The target is a four helix bundle protein from the Microgenomates group.

Target sequence: MKTLEDIKILNEAEEITLQIYSVIKSLPAVEKFGLSSQISRATVSVCANIAEGFYRDTHKDFRHFLVISRGSIGETIVLLRICSKLKYIDLADYEIIKSKYEKLIISINALIKYLKNHD

Starting binder sequence: SDDDLSDDEKAFRRKIIIRLLNLVLPGAKVILGDDGDVEEADVEAFMADARRMKSRIISRLARGFTGEQAAELSEWADTKLEEIKNS

The predicted pose of the binder on its target:
Amino acid sequence: MKTLEDIKILNEAEEITLQIYSVIKSLPAVEKFGLSSQISRATVSVCANIAEGFYRDTHKDFRHFLVISRGSIGETIVLLRICSKLKYIDLADYEIIKSKYEKLIISINALIKYLKNHD
Amino acid sequence: SDDDLSDDEKAFRRKIIIRLLNLVLPGAKVILGDDGDVEEADVEAFMADARRMKSRIISRLARGFTGEQAAELSEWADTKLEEIKNS
């Protein structure tokens, strides 16, 4: 069964994306089309790759998109760390989002393992 | 193939597509909706990026939809992006 409620990983990724949008509102105007735009693209890509993998025909293809999504999480974390080092965002906000993404990675890895074992 | 999608599967995919597009739209609003003296070239580069992300979402997730169904989603999203650009 494929309902929105049954896609826990996608729901969690979306919640993190919305929190990121709230956090990057504090970035200065000079970054509007720099770091803000890059972060927005990266964090939406986390969600889009999970969703795309869900609709693939094979577990191998699904795992492929989950790996890509994991890469987009890494990109987002690095960009937010830069924002924190530049003092555009609070260290506490960065740490909360990083922690949530690390938990999401654990869930993604568990799903990858499940899909591998049920090939 | 994706051409064998049931009505229930299409409805579920449409919900996911709309949710993802609604992530792109608020992001654009955060970035473009602020007042400020921004260069037109920077705005157009951002809009190109947002449209590319929209197109990727639709092309990847609306496989098996009719051309009309996919165009409806694309036109809706383009209208929303244009409203945000002009606000």

All structures and binding outcomes here are computed predictions, not laboratory measurements.

## Variant 1

Binder F12 lies against target K2, T3, L4, I7, F54 and Y55, and binder R56 hydrogen-bonds to target N49. Would I regret ordering F12→R with R56→K?

Prediction: Probably; binding is worse than for the starting design, which remains the reference. No reliable binding pose emerges, perhaps because arginine suits this largely nonpolar patch poorly.

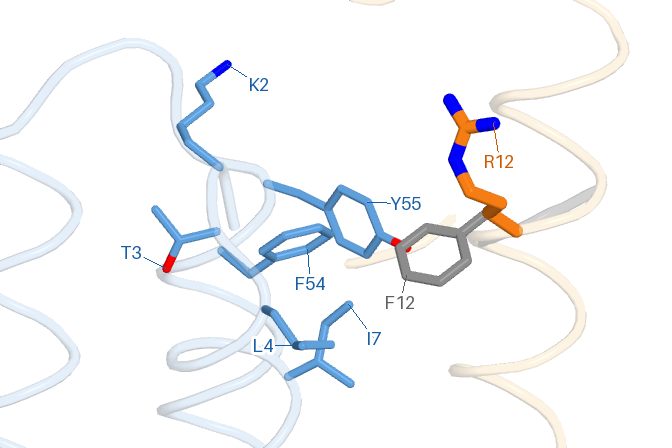
F12→R beside target K2, L4, I7, F54 and Y55, with the old side chain gray, the new one orange and target residues blue. Only one of the repeated predictions is pictured each time, with dashes for its possible hydrogen bonds; the description keeps to bonds found in a majority of the models.

## Variant 2

Binder R13 touches target Y55, and binder L61 meets target A51 and E52. Does R13→W with L61→A improve or worsen binding?

Prediction: It worsens binding. The binder's placement is uncertain, so contacts cannot show which substitution is responsible.

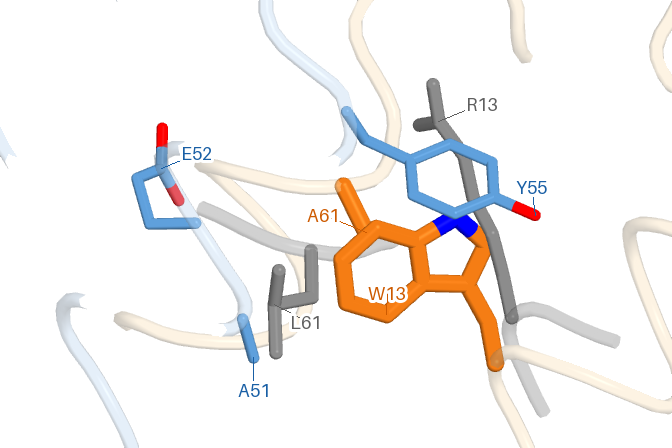
L61→A and R13→W near target A51, E52 and Y55.

## Variant 3

Binder L23 nestles among target T17, L18 and C47, while binder R56 bonds to target N49. Does L23→F with R56→D improve complementarity?

Prediction: No, binding worsens. No dependable pose results. Phenylalanine may crowd the leucine site, or aspartate may fall short of target N49.

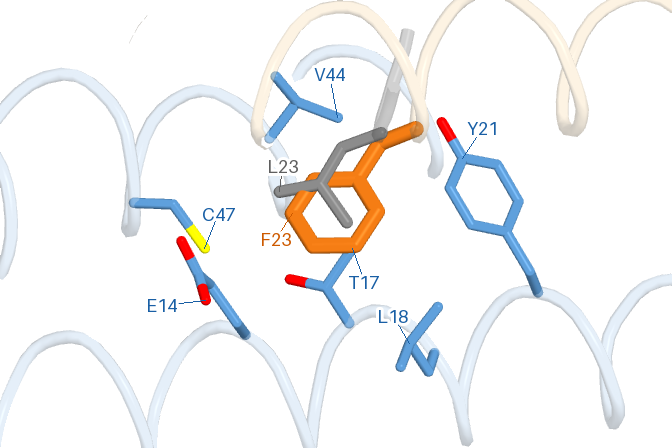
L23→F among target T17, L18, Y21 and C47.

## Variant 4

Binder F12 covers the patch around target F54, binder V38 touches target K32 and F33, and binder R60 pairs with target E52. True or false: F12→R, V38→D and R60→M together favor binding.

Prediction: False; they disfavor it. The pose is unresolved, with the lost aromatic ring and salt bridge both plausible causes.

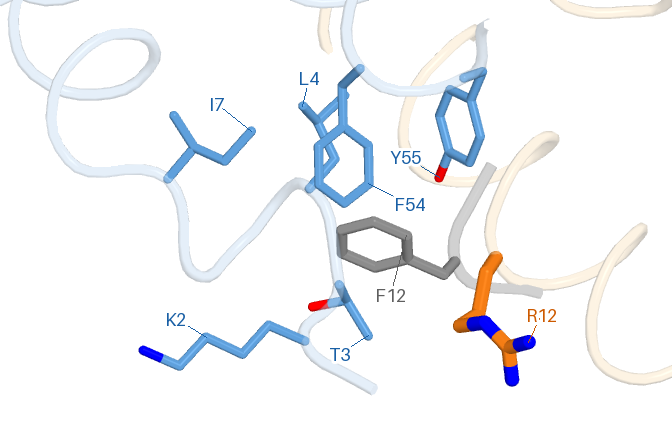
F12→R near target K2, L4, I7, F54 and Y55.

## Variant 5

V38, in a binder loop, rests on target K32 and F33; binder K54 has no lasting contact. Should V38→D with K54→M be avoided?

Prediction: No, binding improves greatly, and this becomes the reference. Binder D38 keeps both contacts and adds a salt bridge to target K32. Binder M54 stays unengaged, so the new charge pair is the likelier cause.

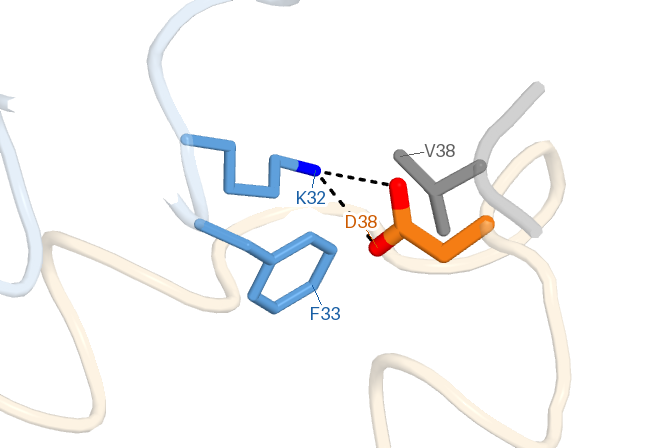
V38→D beside target K32 and F33.

## Variant 6

Binder I31 contacts target K32, F33, S36, S37 and S40; binder L61 contacts target A51, E52 and Y55; binder N86 has no steady partner. Would I31→Q, L61→F and N86→K make the binder better?

Prediction: Probably not; it looks far worse. Binder Q31 only grazes its site, F61 shifts to target A48 and E52, and binder K86 stays free. Looser packing by polar glutamine may contribute.

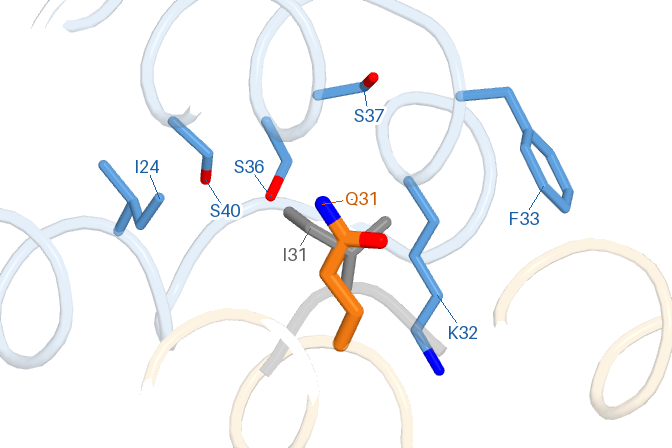
I31→Q near target K32, F33, S36, S37 and S40.

## Variant 7

On the binder's second helix, F46 meets target F33 and S37, D49 brushes target R41, and R60 pairs with target E52. Would I regret ordering F46→M, D49→H and R60→E?

Prediction: Probably; binding gets much worse. No trustworthy pose remains. Repulsion between the new glutamate and target E52 is one possible reason.

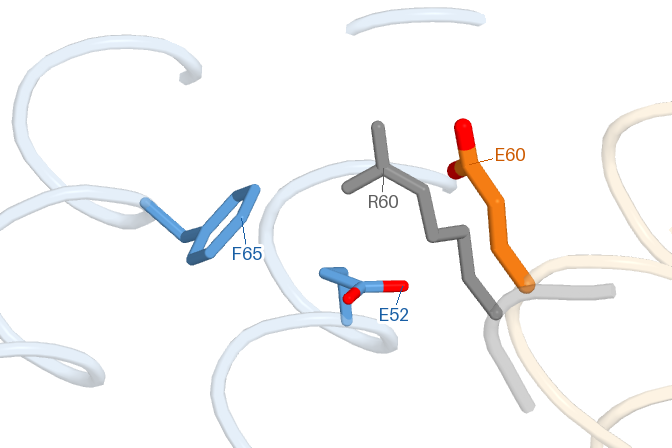
R60→E near target E52 and F65.

## Variant 8

Binder E9 skims target Y55, while binder R19 hydrogen-bonds to target N11 and forms a salt bridge with E14. Can you tell whether E9→L with R19→M helps or harms binding?

Prediction: It harms binding greatly. Binder L9 has no steady contact, and M19 lies against target L10 and E14. This packing apparently cannot replace arginine's polar bonds.

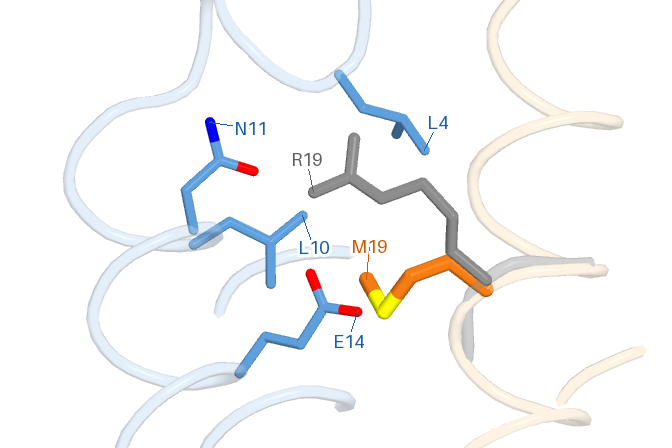
R19→M among target L4, L10, N11 and E14.

## Variant 9

Binder I17 has no lasting contact, and binder L61 touches target A51, E52 and Y55. Does I17→A with L61→A improve the fit?

Prediction: Yes, binding improves, making this the reference. Binder A61 rests on target Y55, binder A17 grazes it, and binder R13 gains a hydrogen bond to its backbone. Smaller side chains may let the helices settle around this tyrosine.

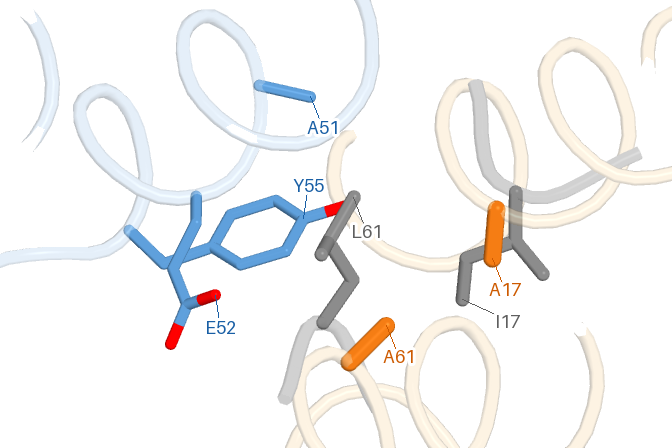
L61→A and I17→A near target A51, E52 and Y55.

## Variant 10

Binder F12 touches target K2, I7 and F54. Binder R60 pairs with target E52 and, like binder A61, touches target Y55. True or false: F12→L, R60→K and A61→L favor binding over the reference.

Prediction: False; they disfavor it. Binder L12 merely brushes target Y55, binder K60 keeps the salt bridge, and binder L61 adds target A51. Lost aromatic packing and restored bulk at 61 could both matter.

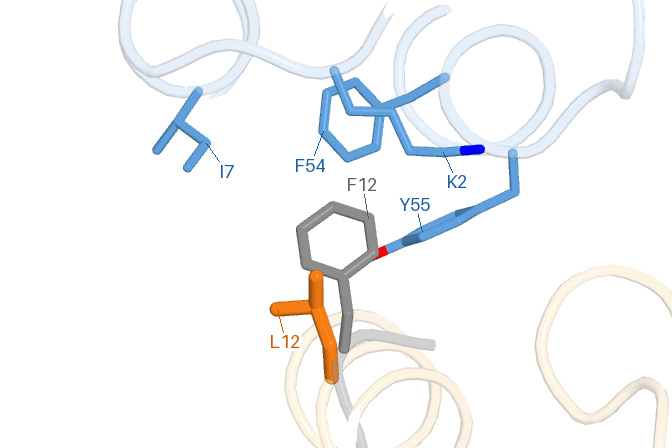
F12→L near target K2, I7, F54 and Y55.

## Variant 11

Binder L23 touches target T17, L18 and C47, with a backbone hydrogen bond to target Y21. Binder D38 and R60 pair with target K32 and E52, respectively. Should the combination L23→F, D38→E and R60→E be avoided?

Prediction: Yes, binding drops sharply. Binder F23 touches only target E14 and L18, while binder E38 keeps its bridge. Binder E60 pairs with target R56 but sits near target E52. Poor fit and repulsion probably contribute.

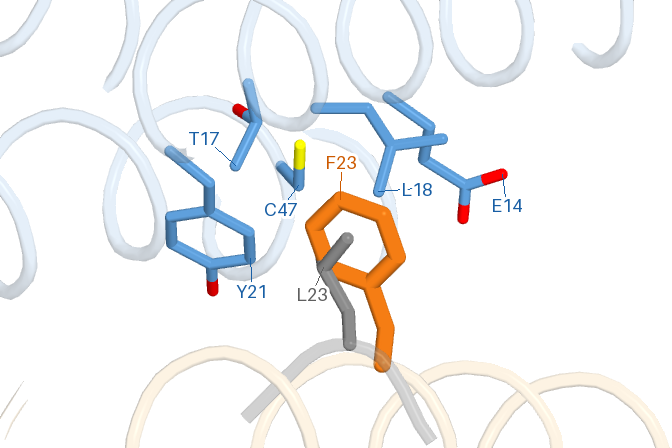
L23→F among target E14, T17, L18, Y21 and C47.

## Variant 12

Binder V30 lies against target Y21, I24 and K25; binder L25 has no steady partner. Would L25→F with V30→T make a better binder?

Prediction: Probably not; it looks worse. Binder F25 remains unengaged and T30 only skims those three residues, suggesting that a hydroxyl suits this patch less than a methyl group.

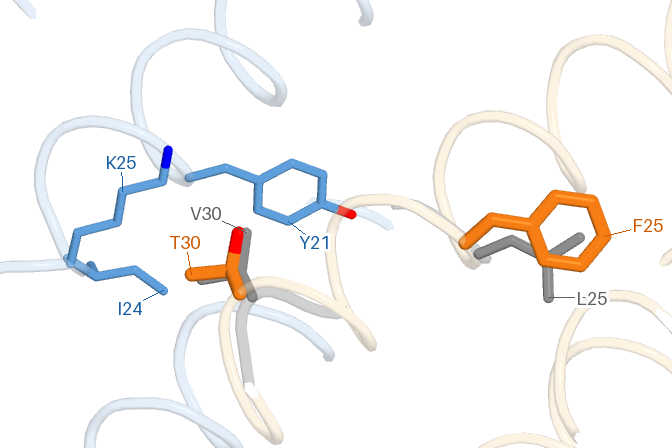
V30→T and L25→F with target Y21, I24 and K25.

## Variant 13

Binder V30 touches target Y21, I24 and K25, while binder loop residue F65 makes no lasting contact. Would I regret ordering V30→T with F65→Y?

Prediction: Probably; binding weakens. Binder T30 loses target I24, and binder Y65 adds no contact. Two losses sharing V30→T point toward the threonine, though neither isolates it.

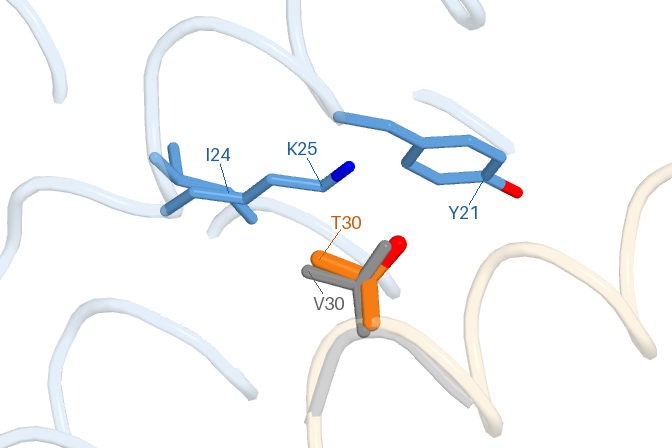
V30→T beside target Y21, I24 and K25.

## Variant 14

Binder L32 rests on target F33, which binder V43 lightly brushes. Does L32→F with V43→S improve or worsen binding?

Prediction: It worsens binding greatly. The binder cannot be placed reliably. A larger ring and a polar serine might disturb the packing around target F33.

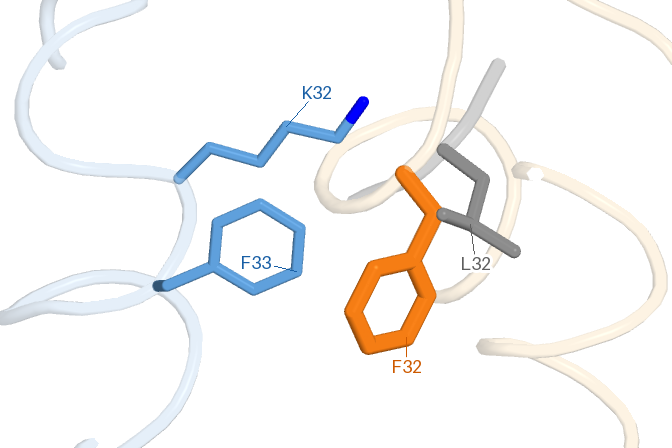
L32→F near target K32 and F33.

## Variant 15

On the binder's first helix, K10 and L25 lack steady contacts, and P26 grazes target Y21. Do K10→V, L25→F and P26→E improve complementarity?

Prediction: Yes, binding improves, and this becomes the reference. Binder V10 and F25 stay unengaged, while E26 settles against target Y21. Replacing proline may steady the helix as well as firm up this contact.

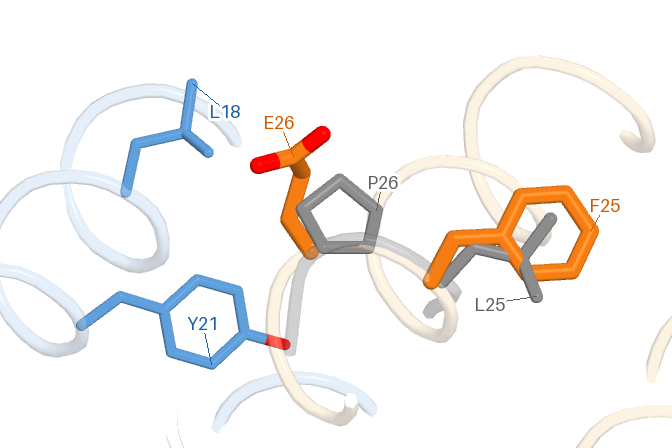
P26→E and L25→F with target L18 and Y21.

## Variant 16

Binder D38 pairs with target K32, binder D42 touches target F33, and binder A61 touches target Y55. True or false: D38→E, D42→T and A61→V together favor binding.

Prediction: False; they disfavor it. Those contacts persist and binder V61 adds target A51, but binder R13 loses its hydrogen bond and E9 its salt bridge to target K2. Bulk at 61 may nudge the first helix away.

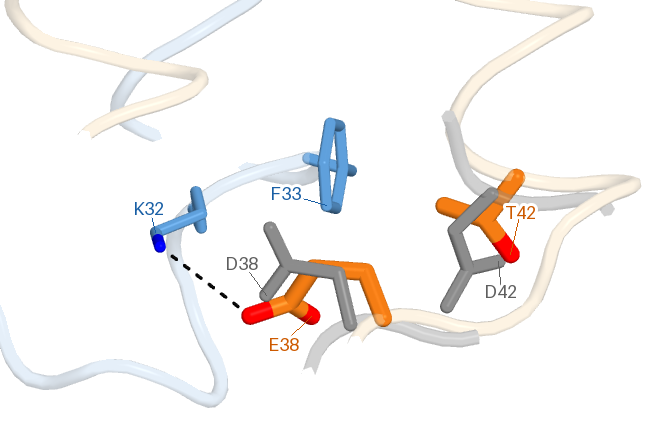
D38→E and D42→T beside target K32 and F33.

## Variant 17

Binder R13 bonds to the backbone of target Y55, and binder D38 pairs with target K32. Should R13→V with D38→G be avoided?

Prediction: Yes, binding drops. Binder V13 touches target Y55 without bonding, and binder G38 only grazes target F33. Losing both polar links is a likely cause.

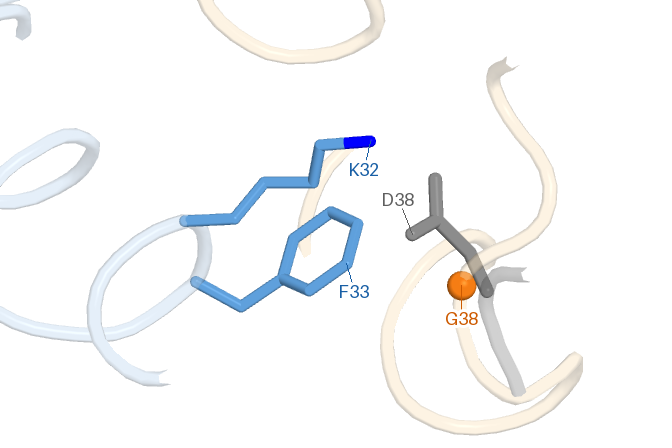
D38→G beside target K32 and F33.

## Variant 18

Binder M53 touches target V44; binder F25 and E39 have no steady partners. Would F25→L, E39→D and M53→R make the binder better?

Prediction: Probably not; it looks about the same, so the reference stays. Binder L25 and D39 remain free, R53 lies against target R41, and binder R56 loses its bond to target N49. The tolerated reversal suggests that binder F25 added little in variant 15.

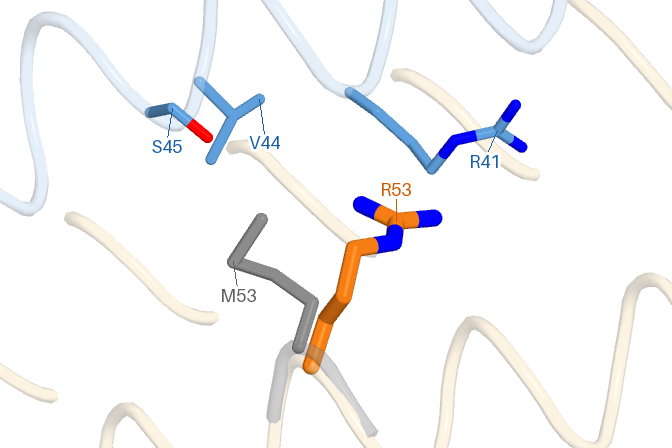
M53→R near target R41, V44 and S45.

## Variant 19

Binder I31 contacts target F33, S36 and S37, while binder D38 and R60 pair with target K32 and E52. Would I regret ordering I31→K, D38→L and R60→H?

Prediction: Probably; binding gets worse. Binder K31 and L38 make only glancing contacts, and H60 hydrogen-bonds to target E52. Looser packing and the loss of both salt bridges plausibly explain the decline.

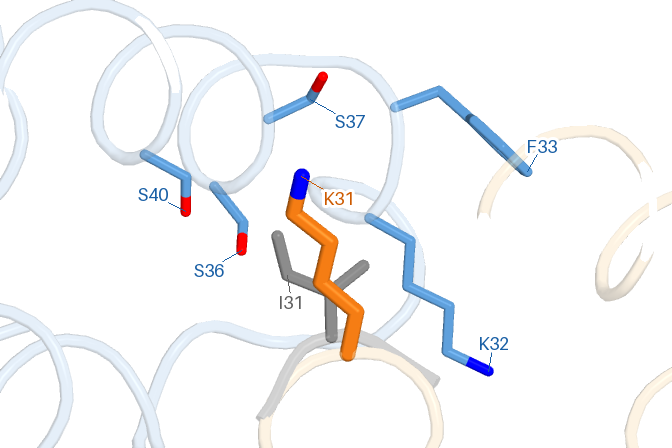
I31→K near target K32, F33, S36, S37 and S40.

## What the target wants

The best design is variant 15, predicted to bind far better than the start, with a confidently modelled interface. It carries K10→V, I17→A, L25→F, P26→E, V38→D, K54→M and L61→A.

Final binder sequence: SDDDLSDDEVAFRRKIAIRLLNLVFEGAKVILGDDGDDEEADVEAFMADARRMMSRIISRAARGFTGEQAAELSEWADTKLEEIKNS

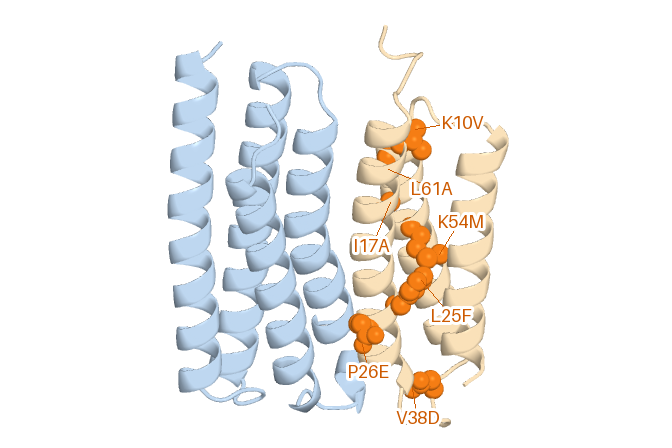
The final complex, with the target pale blue, the binder pale orange and side chains that differ from the start as orange spheres.

Because substitutions come in groups, preferences at single positions are inferences. The predictions favor nonpolar binder side chains of matched size: aromatic F12 against target F54, L23 against target L18 and C47, V30 against target Y21 and I24, and I31, L32 and F46 around target F33.

They also favor complementary charges, with binder R19, D38 and R60 facing target E14, K32 and E52, respectively. Near target Y55, they prefer alanines at binder positions 17 and 61, with binder R13 bonding to the target backbone. Glutamate appears preferable to proline at binder position 26.

The predictions argue against phenylalanine at binder positions 23 and 32, polar residues at 30 and 31, an acid at 60, added bulk at 61, and giving up the ring at 12 or the salt bridges at 19 and 38.